# A minibinder for a Streptomyces DUF6879 protein

The target is a DUF6879 domain-containing protein from Streptomyces.

Target sequence: MLEQSALELVASQGERLPIEAYRRDFRRYRGDVRGRHSWKLERRQDFEEQDASWEAFRHGRWEEALRLLEDEREDLEKAVQRDRERSTAFHRVRVVEEPLTPYLHWELHALRVQAECGKKIRVVGPAQVAAFEAGGPLPEVVVVGDQVLYQVLYTEAGSLDGAVRFLEPGLVRRWGDFIRTLYETGEDVLPFFARSVAHLRPPQTKAE

Starting binder sequence: GDDDDEIDEILERINRFLMRAIRIAERMLEEMRRDGESDEVREALEEMLETLRRMLRALKRLMGIGYF

Backbone model:
């Protein structure tokens, strides 16, 4: 069922977690997953990311930003291998609007490296989600296995601000199925990158 | 538990410190290039910056961030 009301997230029906508790809770559920997949929907077109590569990019150091992304390959490969040993994968659906924001241009380079290391990442356009956005933009969501759903919270500026955790099995299943359906219709990030991103000049960002 | 919360809080503080230190080091390097500082001082700062970045990568692994 893809009716928008079946996907409604009511904060009072979940548990609000500050950032530290969210990260610890996520690590626990993620580490316990066996034989079930996880699903992330990422809708915002920009974030205030605490990431060294993004920081380098913001200061106009494009080549260094890309080098820093390449430096993560070994860790990414180990993470993918650990998932394979547990018969699980973490799937990301990235909603991409064009023209790309500077953040999203940088992020697509990061997602390219991740996908080259084995991460499961697909892109959808705004038209593919429009039917589900009559009541407003889709939230930022992570579903870990079949056990937990997080509505990830961000400040207006785009900084991580914790999450609301939901444990009701029906809601968790409906969101997992929804993101899976989007994933199945999406384009793998690697061909998307090759067609739509690889030819772009470095984005214009002002260092502060 | 309570001990886990304290550890995670400390890790978050370290993360913020490393990001700030990296930003400061990058600013110092830009100023040094503009002002023509000695190669020896610049190279030491570049080495420090690389070390801070490696520490941040290790911290991301401990906290389970940056993969999602």
């Amino acid at each position: 069922m893809l009716e928008q009301s079946a996907l409604e997230l009511v904060a009072s029906q979940g548990e609000r977690l500050p950032i530290e508790a969210y990260r610890r809770d996520f690590r626990r559920y993620r580490g316990d997953v066996r034989g079930r997949h996880s699903w992330k929907l990422e809708r915002r077109q920009d974030f205030e990311e605490q990431d060294a590569s993004w920081e380098a990019f913001r200061h106009g150091r494009w080549e260094e930003a890309l080098r820093l992304l390449e430096d993560e390959r070994e860790d990414l490969e180990k993470a993918v291998q650990r998932d394979r040993e547990r018969s699980t994968a973490f799937h990301r659906v990235r909603v991409v609007e064009e023209p790309l924001t500077p953040y999203l241009h940088w992020e697509l380079h990061a997602l390219r490296v991740q996908a080259e290391c084995g991460k499961k990442i697909r892109v959808v356009g705004p038209a593919q989600v429009a039917a589900f956005e009559a009541g407003g933009p889709l939230p930022e969501v992570v579903v870990v296995g079949d056990q937990v759903l997080y509505q990830v919270l961000y400040t207006e500026a785009g900084s991580l601000d914790g999450a609301v955790r939901f444990l009701e099995p029906g809601l968790v299943r409906r969101w997992g199925d929804f993101i899976r359906t989007l994933y199945e219709t999406g384009e793998d990030v690697l061909p998307f990158f090759a067609r739509s991103v690889a030819h772009l000049r470095p984005p214009q960002t002002k260092a502060e | 538990g309570d001990d886990d919360d304290e550890i995670d809080e400390i890790l978050e503080r370290i993360n913020r410190f490393l990001m700030r230190a990296i930003r400061i080091a990058e600013r110092m390097l830009e100023e040094m290039r503009r002002d023509g500082e000695s190669d020896e001082v610049r190279e030491a700062l570049e080495e420090m910056l690389e070390t801070l970045r490696r520490m941040l990568r290790a911290l991301k692994r401990l906290m389970g961030i940056g993969y999602f």

Every structure here, and every gain, loss or lack of change, is a computational estimate and not a measurement.

## 1. E9M and I65Y

With E9M and I65Y in place, the binder is predicted to bind worse than the starting design. The first mutation removes a charge from helix 1, and the second puts an aromatic ring in the C-terminal loop. Neither design docks reliably, so contacts cannot explain the loss. The starting sequence remains the working design.

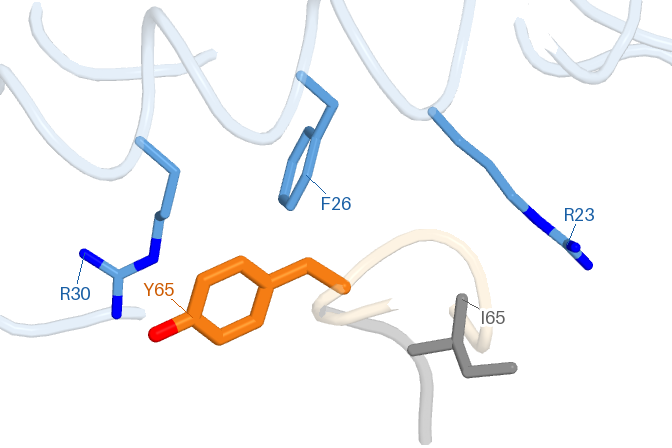
I65Y near target R23, F26 and R30, with the old side chain gray, the new one orange and target residues blue. Only one of the repeated predictions is pictured each time, with dashes for its possible hydrogen bonds; a bond that most other predictions lack is treated as absent in the text.

## 2. E50K and L56I

The E50K and L56I variant's predicted grip is looser than the working design's. Both mutations lie in helix 2, one reversing a charge and the other moving a hydrophobic branch closer to the backbone. The placement is still too uncertain to suggest a cause, and both are dropped.

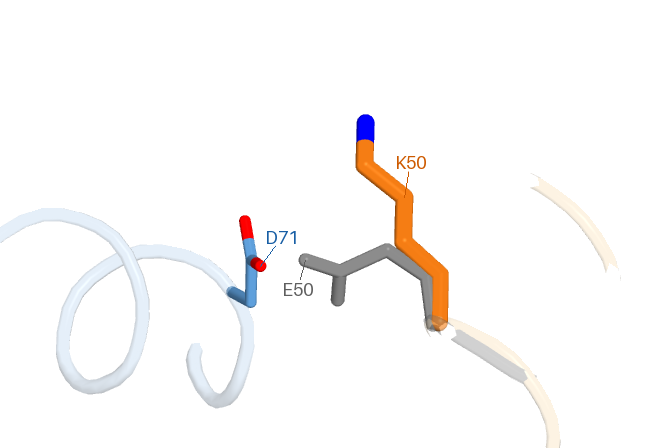
E50K near target D71, with the old binder laid onto the new pose.

## 3. D5E

Under D5E, interaction with the target is predicted to be favoured. The binder now settles into a credible pose, with E5 of helix 1 resting against target R24. Glutamate keeps the negative charge, reaches further and suits a helix better than aspartate, any of which may help beside this arginine. D5E enters the working design.

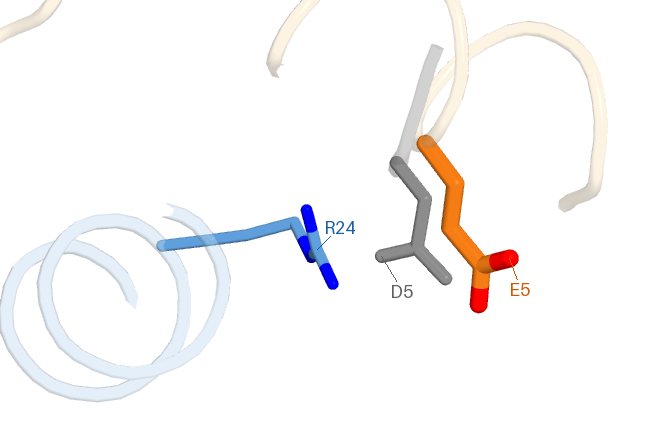
D5E beside target R24.

## 4. E30D and R53E

With E30D and R53E, the binder is expected to bind about as well as before. Position 30 in helix 1 only grazes target H59 with either acid. In helix 2, R53 forms a salt bridge with target E64 but lies near the like charges of target R61 and R67. E53 instead pairs with R67 and sits near E64, still touching target L68, while binder E50 loses its own bridge to R67. The exchanges may roughly cancel, and neither mutation is kept.

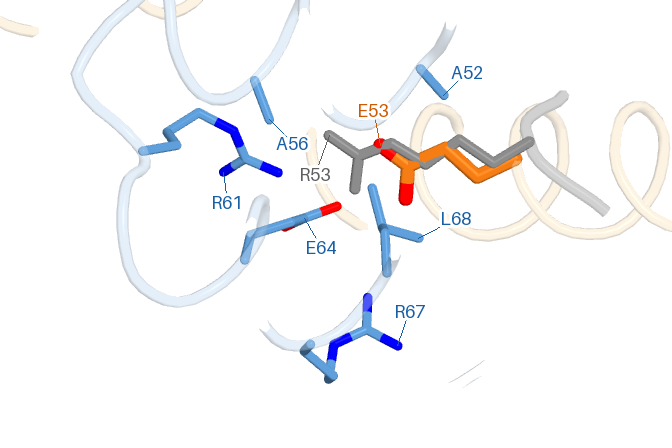
R53E among target A52, A56, R61, E64, R67 and L68.

## 5. R53H

The R53H variant's modelled hold on the target is weaker. Binder R53 bridges to target E64 and lies against L68, whereas the histidine variant has no dependable pose. Arginine and glutamate each find an opposite charge in this mixed patch, which a mostly neutral histidine probably cannot exploit. R53 stays.

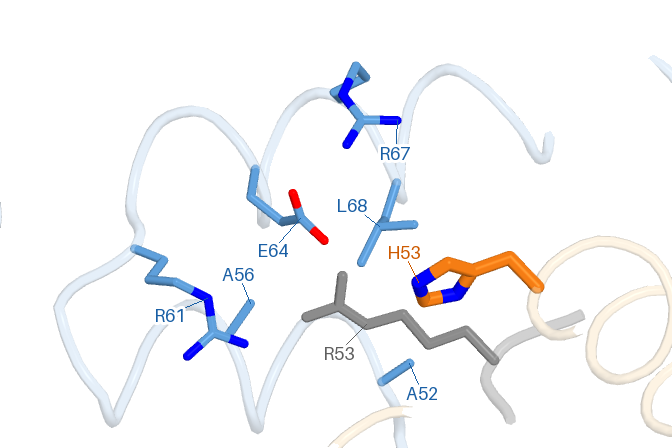
R53H among target A52, A56, R61, E64, R67 and L68.

## 6. D8T and E50Y

Under D8T and E50Y, binding is predicted to be strongly disfavoured. In the working design, D8 of helix 1 pairs with target R24, and E50 of helix 2 with target R67. Neutral replacements can make neither salt bridge, and the pose becomes uncertain. Either mutation could be responsible, and both are discarded.

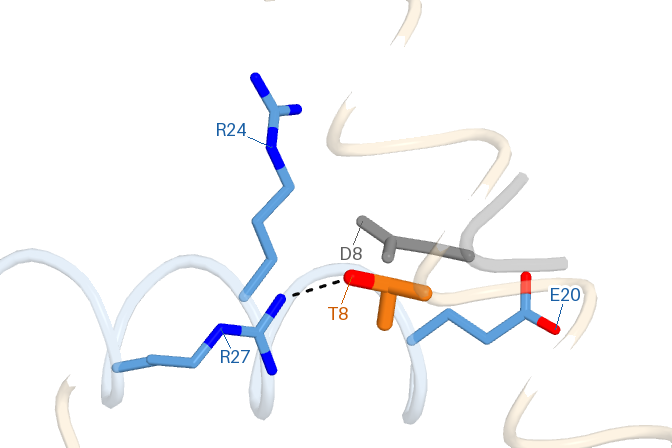
D8T near target E20, R24 and R27.

## 7. D8E

With D8E alone, the binder is predicted to bind far worse. The charge is unchanged, yet the well-defined pose in which D8 bridges to target R24 is lost. The same lengthening that helps at position 5 hurts here, suggesting that position 8 needs its carboxylate close to the backbone. D8 is retained.

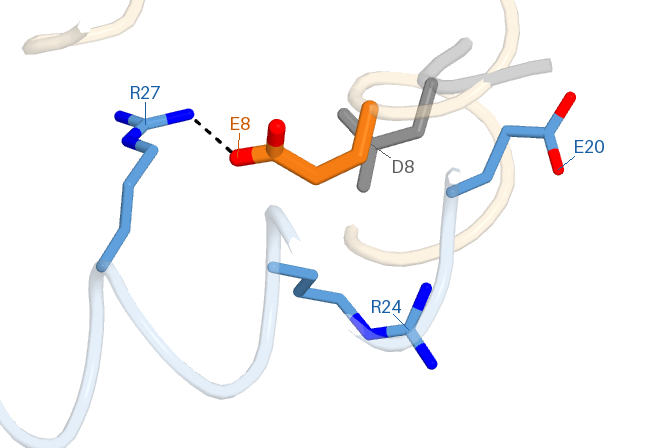
D8E near target E20, R24 and R27.

## 8. N15Q and R23Y

The computed grip of the N15Q and R23Y variant is much looser. Both sites are in helix 1, where N15 only brushes target R23, while the binder's own R23 hydrogen-bonds to target Q50 and forms a salt bridge with E55. The variant cannot be placed reliably. Losing the arginine is the likelier cause, though the pairing prevents certainty, and neither mutation is kept.

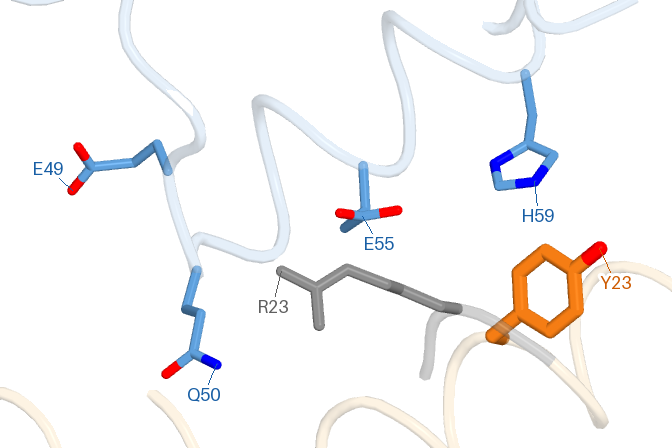
R23Y near target E49, Q50, E55 and H59.

## 9. M19K

Under M19K, the modelled interaction is heavily disfavoured. M19 of helix 1 lies against target Q50 and D51, and with lysine no convincing pose remains. Although an acid is nearby, the site seems to need nonpolar bulk, perhaps because partly burying a charge costs more than pairing it returns. M19 stays.

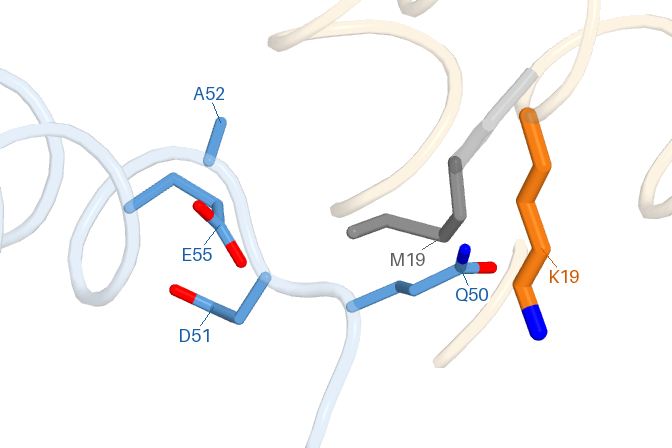
M19K near target Q50, D51, A52 and E55.

## 10. L29Q

With L29Q in place, the binder is expected to bind far worse. L29 of helix 1 makes only glancing contact with target R61, too little to explain why docking becomes unreliable. The leucine may instead help hold the binder's helices together, a job that polar glutamine would do poorly. The mutation is dropped.

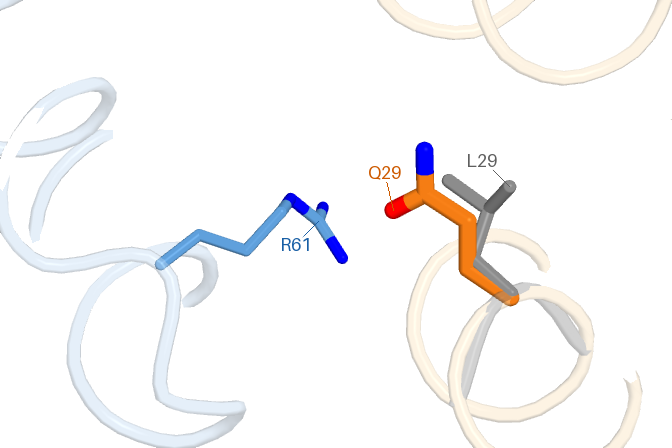
L29Q near target R61, with the variant laid onto the earlier design's pose.

## 11. E26L and G66Y

The E26L and G66Y variant's predicted grip is much tighter. In helix 1, L26 gives up the glutamate's salt bridge to target R61 but lies against E55, H59 and R61, and binder E46 now pairs with R61. In the loop, G66 has no lasting contact, whereas Y66 rests on target E72, D75 and L76, with a hydrogen bond to E72 and a backbone hydrogen bond to K119.

Elsewhere, binder L56 meets target A52, while binder I22 and I65 lose contacts. Anchoring the loop and removing an acid from beside target E55 could both contribute, but their shares are unknown. Both mutations join the working design.

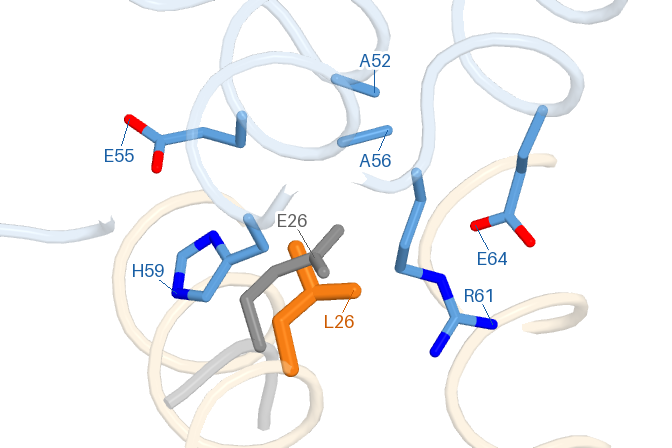
E26L among target A52, E55, A56, H59, R61 and E64.

## 12. D8Q and R53E

Under D8Q and R53E, interaction is predicted to be sharply disfavoured. Binder D8 now bridges to both target R24 and R27, while Q8 manages only a hydrogen bond to R27. E53 again trades target E64 for R67, and binder Y66 loses its hydrogen bond to target E72. Since R53E is tolerated alongside E30D in an earlier design, suspicion falls on D8Q, without being conclusive. Neither is kept.

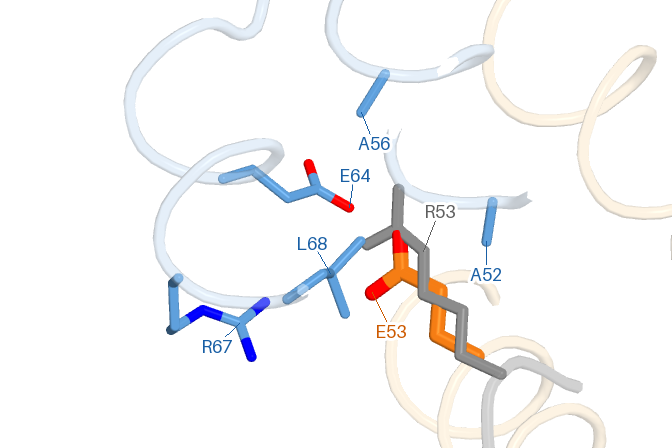
R53E among target A52, A56, E64, R67 and L68.

## 13. E46Y and Y67D

With E46Y and Y67D, the binder is predicted to bind better. In helix 2, E46 pairs with target R61 but sits near the like charge of E64; Y46 instead lies against E64 and hydrogen-bonds to R67. In the loop, D67 keeps the tyrosine's contact and backbone hydrogen bond with target R30, and replaces a hydrogen bond to R82 with a salt bridge.

Binder R57 also gains contact with target D71, and binder I65 with target R23. A better charge match at either mutated site may account for the gain. Both mutations pass into the working design.

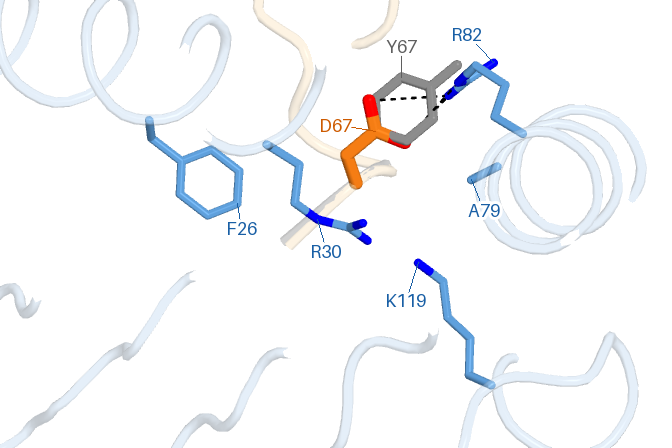
Y67D among target F26, R30, A79, R82 and K119.

## 14. M63L

The M63L variant's computed hold is essentially unchanged. At the end of helix 2, either residue touches target R23 and makes a backbone hydrogen bond to R27. Binder E12, Y46 and I65 shed some contacts at little apparent cost. Either hydrophobic side chain seems adequate, and the working design keeps M63.

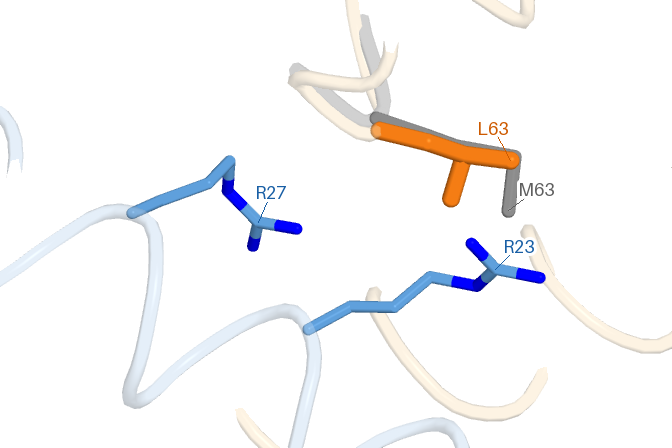
M63L beside target R23 and R27.

## 15. R16E and R61F

Under R16E and R61F, binding is expected to be disfavoured. Position 16 in helix 1 has no persistent target contact either way. In helix 2, F61 still touches target D75 but cannot make the arginine's salt bridge. Binder Y66 loses its hydrogen bonds to target E72 and K119, although D67 gains bridges to R30 and K119. The lost pairing with D75 is a plausible cause, but R16E may contribute indirectly. Both are dropped.

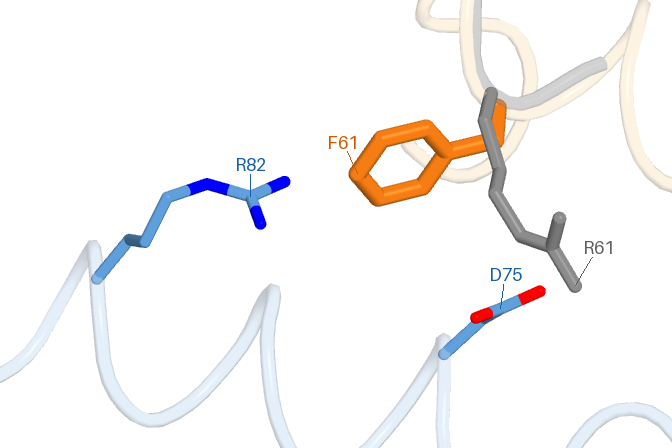
R61F near target D75 and R82.

## 16. M19F and L56Q

With M19F and L56Q, the binder is predicted to bind much as before. Like methionine, F19 covers target Q50, D51 and E55, consistent with a need for nonpolar bulk. Q56 keeps the leucine's contact with target A52 and adds hydrogen bonds to the backbone of Q50 and A52, while binder N15 gains one to Q50. These may merely repay the cost of burying polar groups. The working design is unchanged.

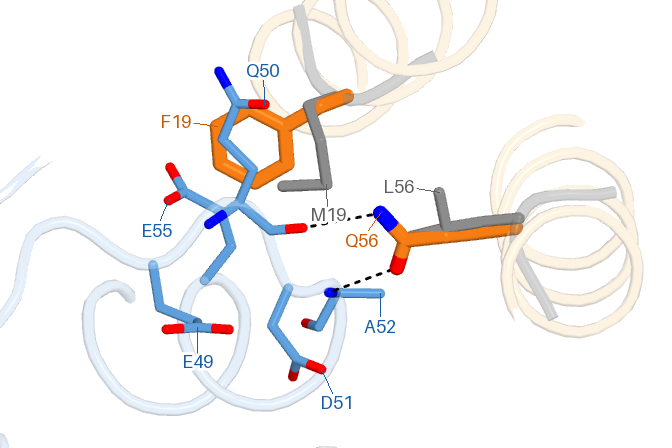
M19F and L56Q near target E49, Q50, D51, A52 and E55.

## 17. R23K

The R23K variant's predicted grip is no tighter or looser than before. Binder K23 still lies against target E55 but lacks the arginine's salt bridge. That particular bond therefore appears dispensable, although a flexible, positive side chain may still matter, given the loss in the variant carrying R23Y. R23 stays.

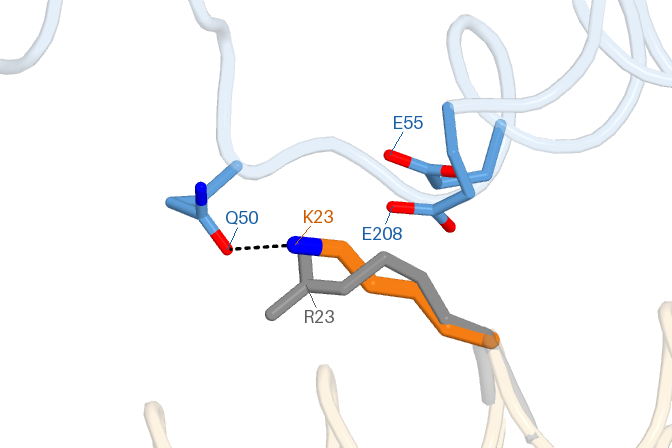
R23K near target Q50, E55 and E208.

## The final design and what the target wants

The best design overall is variant 13, carrying D5E, E26L, E46Y, G66Y and Y67D. It has a confidently modelled interface and is predicted to bind far better than the start.

Final binder sequence: GDDDEEIDEILERINRFLMRAIRIALRMLEEMRRDGESDEVREALYEMLETLRRMLRALKRLMGIYDF

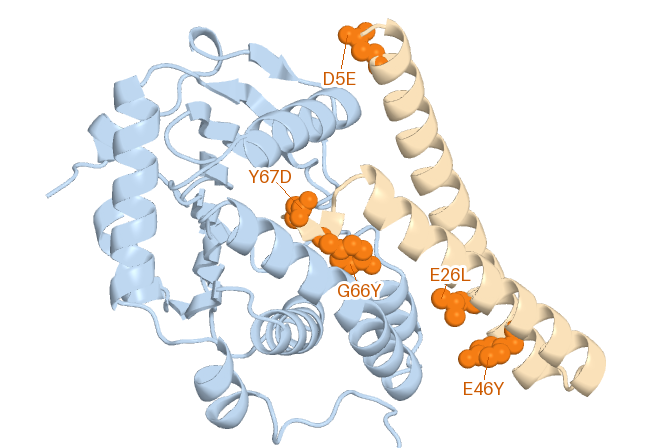
The whole final complex, with the target pale blue, the binder pale orange and side chains that differ from the start as orange spheres.

In helix 1, the predictions favour acids facing the target's arginines: glutamate at position 5 for R24, and specifically aspartate at 8 for R24 and R27. Further along, they favour methionine or phenylalanine at 19, arginine or lysine at 23 and leucine at 26, all against the target surface around E55.

In helix 2, they favour Y46, E50 and a charged residue at 53 facing target E64 and R67, then basic residues along an acidic stretch. Binder R57 pairs with target D71, K60 with D51 and E72, and R61 with D75, though R57 and K60 are untested by mutation. In the loop, the favoured arrangement sets Y66 against target E72, D75 and L76, and D67 between target R30 and R82. The support for positions 26, 46, 50, 61, 66 and 67 comes only from paired mutations.

The predictions argue against changing binder D8, even to glutamate, and against lysine at 19, glutamine at 29 or histidine at 53. Less certainly, they disfavour aromatic residues in place of binder R23, E50 or R61.